Mutations in a nanobody designed against CbiX

The target was the cobalamin (vitamin B12) biosynthesis protein CbiX from Kyrpidia.

Target sequence: MAGTAVLLIGHGSQLQTAAEDMYRVMDDLKRSGRWDIVEAAFLEITPPSIPEGIERCINQGAGRVVIVPYFLHLGKHVLRDLPRIIEEAGRRHPGIQIGLGGHLGYDPRLALIVEERAEQALAAMDTAVG

Starting nanobody, numbered sequentially: QVQLQESGGGLVQAGGSLRLSCAASGNFLFIVRAGWYRQAPGKERELVAGIDFEGETRYADSVKGRFTISRDNAKNTVYLQMNSLKPEDTAVYYCAVVVLLRDSDDVKLLYWGQGTQVTVSS

The predicted pose of the binder on its target:
Amino acid sequence: MAGTAVLLIGHGSQLQTAAEDMYRVMDDLKRSGRWDIVEAAFLEITPPSIPEGIERCINQGAGRVVIVPYFLHLGKHVLRDLPRIIEEAGRRHPGIQIGLGGHLGYDPRLALIVEERAEQALAAMDTAVG
Amino acid sequence: QVQLQESGGGLVQAGGSLRLSCAASGNFLFIVRAGWYRQAPGKERELVAGIDFEGETRYADSVKGRFTISRDNAKNTVYLQMNSLKPEDTAVYYCAVVVLLRDSDDVKLLYWGQGTQVTVSS
């Protein structure tokens, strides 16, 4: 039975450190041991492209690829492009199951993160008054 | 699950017409994007026509002006009207759909039909 891959999608950037947080999340997923294959890909600029990322998953033995956009929100072009990209990948690799998960979006855990970040900044502001 | 039922293929003489249908059924909200593909013996599967949820269409150069893709969202069915058929249109035609799953948080999955033979005789 072929394995399951999770492909995290970033935006891509000329700034080479821009994807650092996504790579840390990817490392956490790998350490969990729940996923056979974990890879990253980008919409633009930064390699690999999404088609290349899917290829990497398949070349590692994936029979199923689940794509998860690492964004808080999706633009109109991304909403149009991702379904088209997975359709084309399916054409190239018949027999591979490909799915697109929801982007990060809303989760009550995000509100807790925001509150924590605000409190940390406020504490630093209070200390600097001196 | 989701199932695709393709129909409308067959044997036709050059210059004739056929209309392919691909009906999707199962536990999903709607078809996000669909396409018709074809594969002739010894060749790779190629896109013939595609249509997204907003109705935007794309066509292979070889079928522009002769083929029309359309969709009926109420019936969850995608159509390919094929006019002025030529022997080089002979292939197995496959529908592909990307659906938004019901009771999911924005999960979309790709499904393929089993294929329907189109044969155009000279």

All structures and changes in binding described here were predicted by computation, and none was measured.

(1) The first candidate, carrying V98L, D106G and K108M in CDR3, ranked higher than the starting design, and all three mutations were kept. Nanobody residue 98 shifted its packing from target I86 to P83, while residue 106 went from resting against target G102 to grazing L100–G102. M108, like the lysine, packed against target L100 and shared a backbone hydrogen bond with it. An uncharged side chain may suit that leucine better, but no mutation could be credited individually.

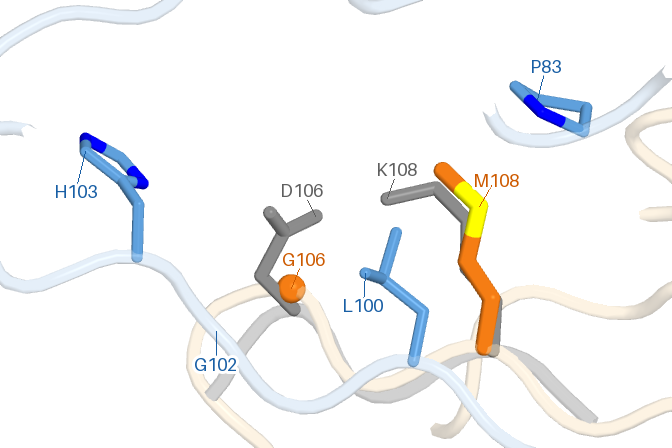
K108M and D106G near target P83, L100, G102 and H103, with old side chains gray, new ones orange and target residues blue. Only one of the repeated predictions is pictured each time, with dashes for its possible hydrogen bonds; some don't hold up in repeat predictions, and the text doesn't count them.

(2) V32Y alone, in CDR1, ranked higher than the best design so far and was carried forward. The valine had only packed against P83 in a target helix. The tyrosine kept that contact and added a hydrogen bond to the backbone of target L79, which probably explained the gain.

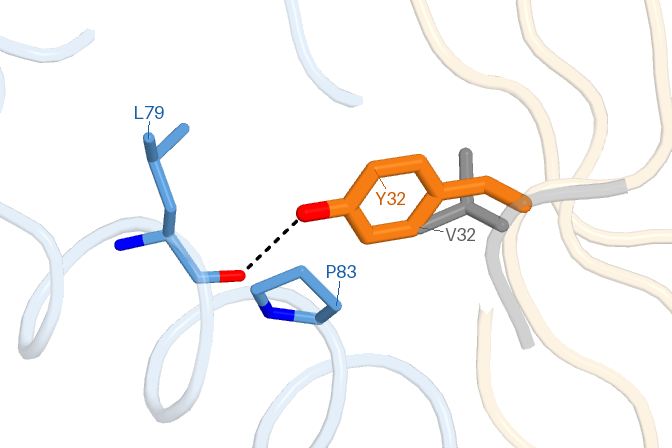
V32Y with target L79 and P83.

(3) With G106L, L109T and L110E in CDR3, the design ranked far lower, and no reliable binding pose emerged. Nanobody G106 and L109 had only brushed the target, whereas L110 had packed against target I86 and made a backbone hydrogen bond with I98. A carboxylate would plausibly be unwelcome beside these isoleucines, although the other mutations may have contributed.

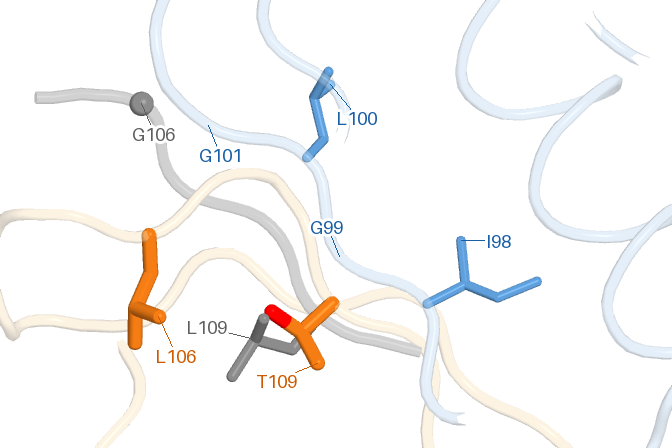
G106L and L109T, laid onto the earlier design's pose, with target I98, G99, L100 and G101.

(4) A candidate combining Y32V, D105Q and L110Y ranked far lower and could not be placed confidently on the target. Valine could not supply the tyrosine's hydrogen bond to target L79, and a bulky ring at position 110 may have fitted poorly against target I86. Nanobody D105 had made only marginal contact with target G102.

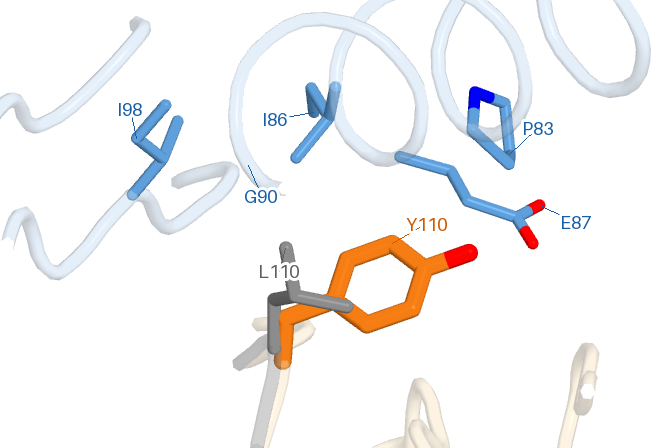
L110Y with target P83, I86, E87, G90 and I98.

(5) Y32E, M108E and L110V together also ranked far lower, leaving the pose uncertain. The glutamates replaced side chains that had packed against nonpolar target residues, P83 and L100 respectively, and valine shortened the side chain facing target I86. Any of these changes could have been responsible.

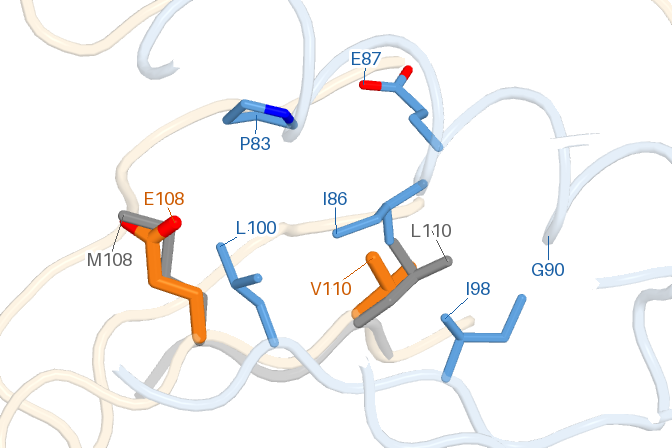
M108E and L110V, laid onto the earlier design's pose, with target P83, I86, E87, G90, I98 and L100.

(6) The candidate bearing G35Y, V107K and L110R ranked far below the best design so far, without a dependable pose. Nanobody G35 had lightly touched target E87, and V107 had skimmed target L100–G102. Crowding by the tyrosine, or a positive charge replacing the leucine beside target I86, were possible causes.

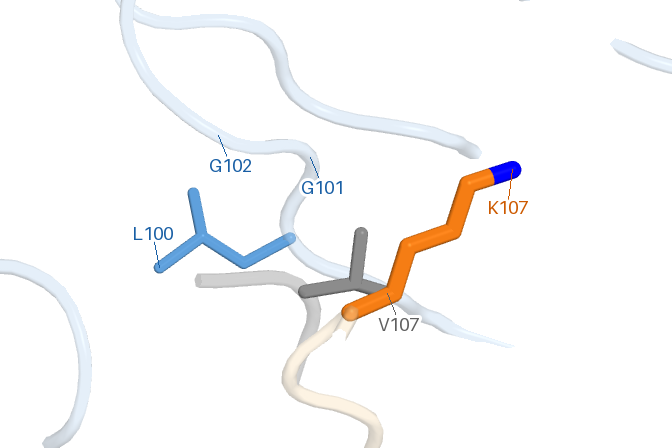
V107K, laid onto the earlier design's pose, with target L100, G101 and G102.

(7) Introducing Y32W, R58W and L109Y lowered the ranking. Nanobody W32 kept the hydrogen bond to target L79 and the packing on P83, and also packed against L79. Y109 gained a hydrogen bond to target Q97 and packed along Q97–G99. In CDR2, however, R58 had formed a salt bridge with target E87, and W58 made no consistent contact. That loss may have outweighed the additions.

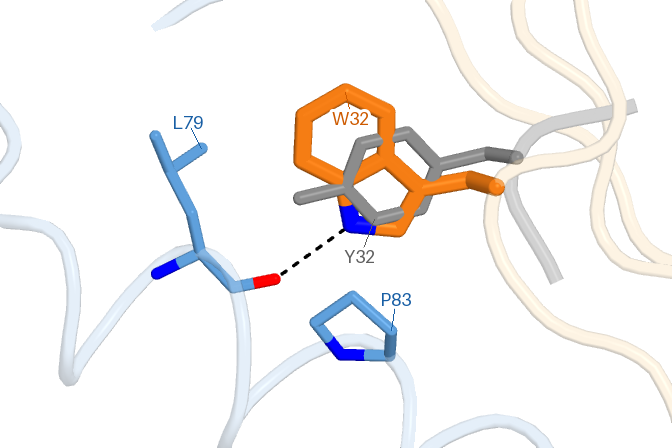
Y32W with target L79 and P83.

(8) R33I, M108I and L110H gave a far lower ranking and no trustworthy pose. Nanobody R33 had packed against target P83 and R84 and formed a salt bridge with E87, despite lying near the like charge of R84. Isoleucine offered E87 no polar partner, and the side chains facing target L100 and I86 changed simultaneously, so the cause remained unresolved.

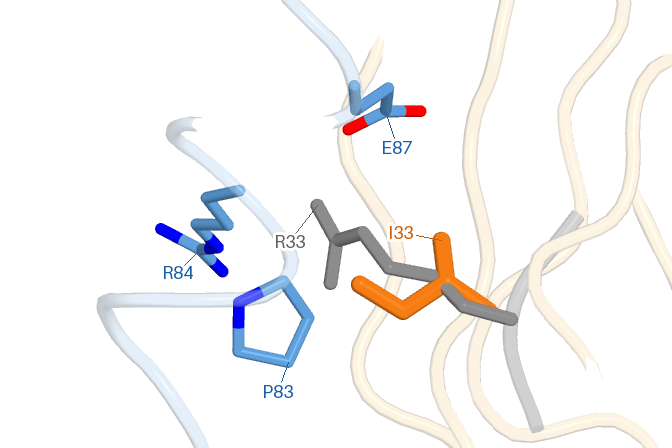
R33I with target P83, R84 and E87.

(9) On its own, M108L ranked lower. The leucine preserved both the packing and the backbone hydrogen bond with target L100, and nanobody L109 gained contact with target Q97, so the contacts did not explain the decline. Flexible, unbranched methionine may simply have fitted better.

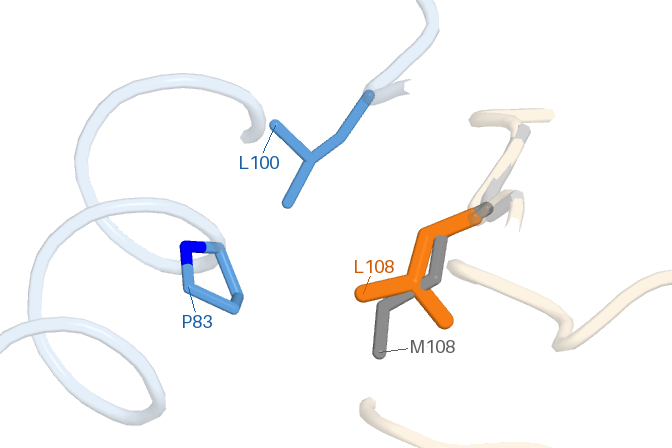
M108L with target P83 and L100.

(10) The combination of R33D, D105T and M108Y ranked far lower. Nanobody D33 still packed against target P83, but the salt bridge with E87 gave way to a close approach of two negative charges, a likely penalty. T105 remained peripheral, and Y108 kept the contacts with target L100. A new salt bridge between nanobody D52 and target R80 was evidently not enough to compensate.

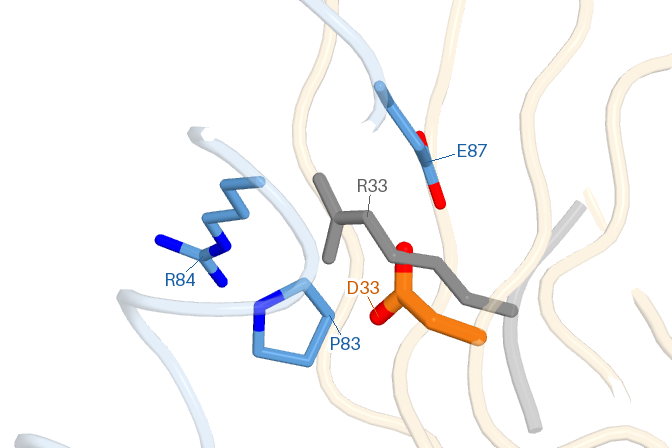
R33D with target P83, R84 and E87.

(11) The single mutation L109P left the design ranked far lower. Both residues only grazed target I98 and G99, so the contacts offered no explanation. Proline lacks an amide hydrogen and restricts the backbone, and it may have strained the segment in which nanobody residues 108 and 110 bonded to the target strand.

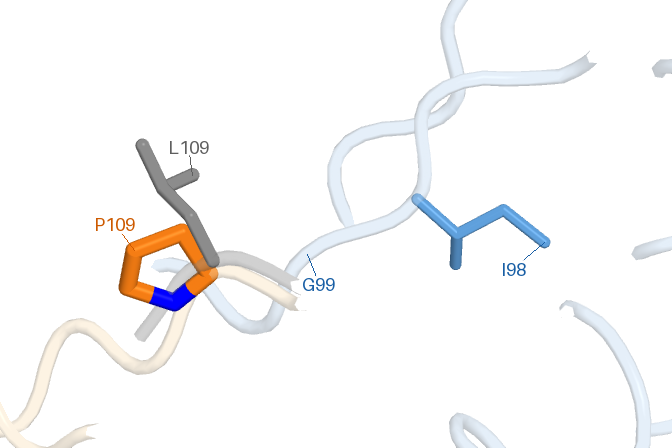
L109P with target I98 and G99.

(12) R33W by itself ranked far lower, and the pose became unreliable. Because nothing else changed, the drop could be assigned to this position. A large, rigid ring presumably could not replace the flexible arginine, which had lain against target P83 and R84 while pairing with E87.

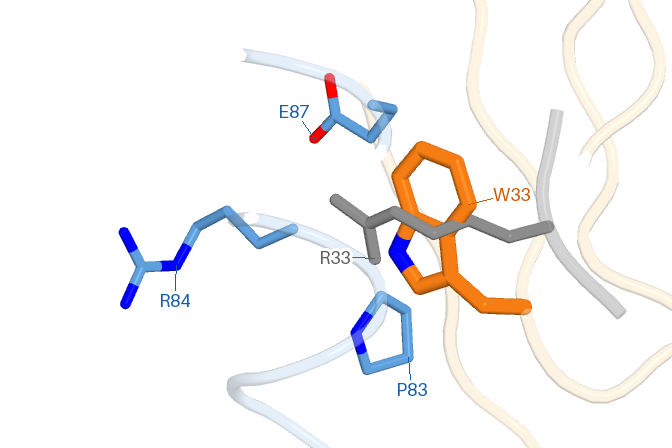
R33W with target P83, R84 and E87.

(13) A candidate with R33N, D103G and S104T ranked higher and became the best design so far. Nanobody N33 hydrogen-bonded to and packed against target E87, keeping a polar link without the arginine's positive charge beside target R84. Elsewhere in the nanobody, F53 gained packing on target L79 and L110 on E87, while Y37 lost its contacts with E87. Positions 103 and 104 made no lasting target contact before or after, which pointed to R33N, although an effect on the CDR3 loop could not be excluded.

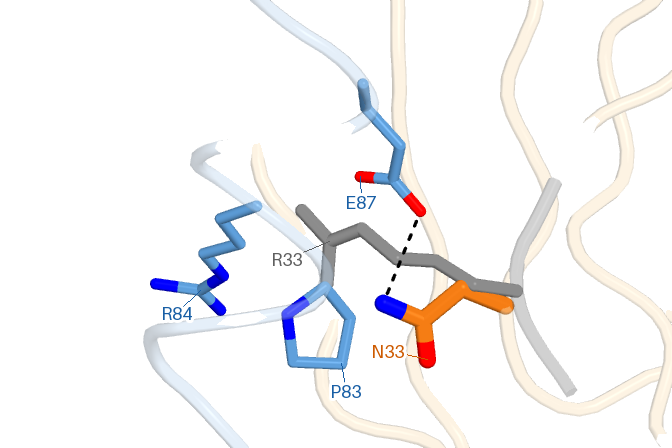
R33N with target P83, R84 and E87.

(14) V107T ranked about the same as this new best design and was not kept. Threonine resembles valine in shape, and both only skimmed target L100–G102, which probably made the added hydroxyl inconsequential.

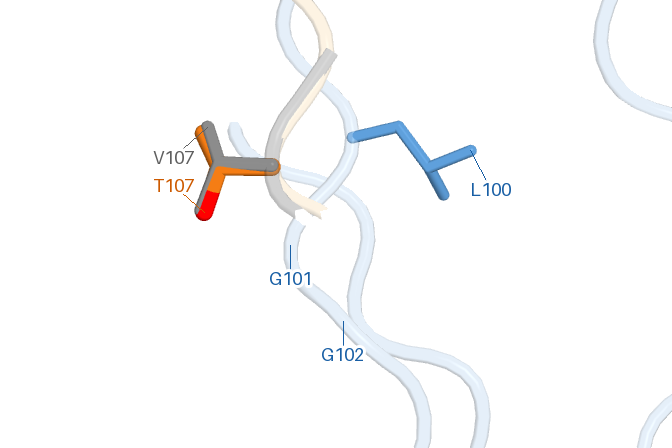
V107T with target L100, G101 and G102.

(15) Y32V, G55D and D105P together ranked lower. Nanobody V32 still packed against target P83 but lost the hydrogen bond to L79. Residue 55 had no stable target contact in either form, and residue 105 remained at the fringe of target G102. Reversal of the gain in candidate 2 was the simplest interpretation, though the mutations were not separated.

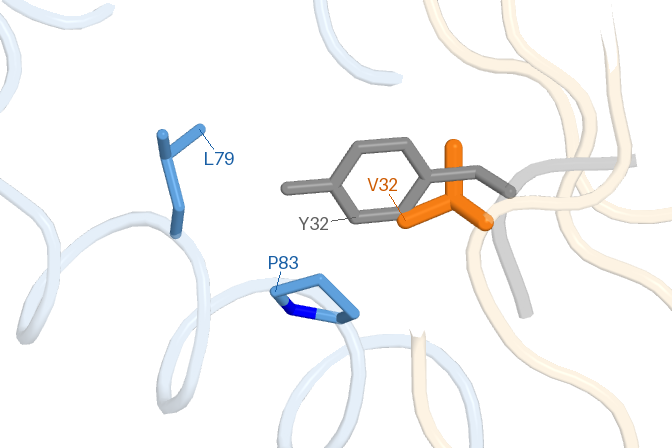
Y32V with target L79 and P83.

Candidate 13 was the best overall and ranked far higher than the starting design, with a confidently predicted interface. It carried V32Y, R33N, V98L, D103G, S104T, D106G and K108M.

Final sequence: QVQLQESGGGLVQAGGSLRLSCAASGNFLFIYNAGWYRQAPGKERELVAGIDFEGETRYADSVKGRFTISRDNAKNTVYLQMNSLKPEDTAVYYCAVLVLLRGTDGVMLLYWGQGTQVTVSS

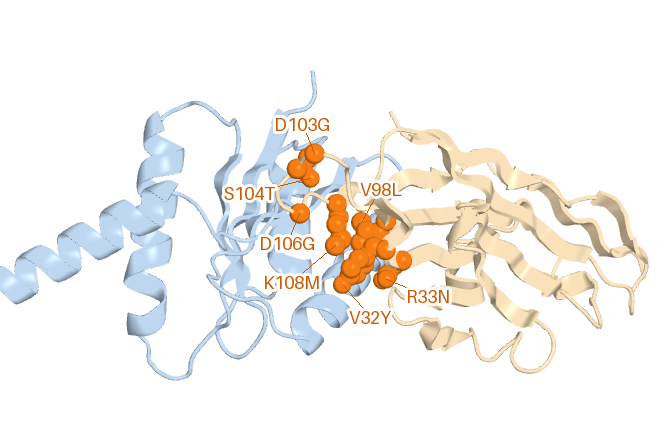
The final complex, with the target pale blue, the nanobody pale orange and side chains differing from the start as orange spheres.

Overall, the predictions favored a nanobody that engaged both the target helix around P83–R91 and the neighboring strand at I98–L100. Along the helix, they favored tyrosine at position 32, bonding to the backbone of target L79, and a compact polar asparagine at 33, facing target E87. Nanobody L98 packed against target P83, and framework residues Y37, R45 and W112 surrounded target R91. CDR2 supplied complementary charges, with D52, E54 and R58 pairing with target R84, K76 and E87, respectively. Along the strand, the predictions favored backbone hydrogen bonds from positions 108 and 110, with methionine against target L100 and leucine against target I86.

Tryptophan at 33, leucine at 108 and proline at 109 were each disfavored on their own. Aspartate or isoleucine at 33, loss of R58 and every replacement of L110 also appeared only in lower-ranked candidates, but always alongside other mutations, so the case for avoiding them was less direct.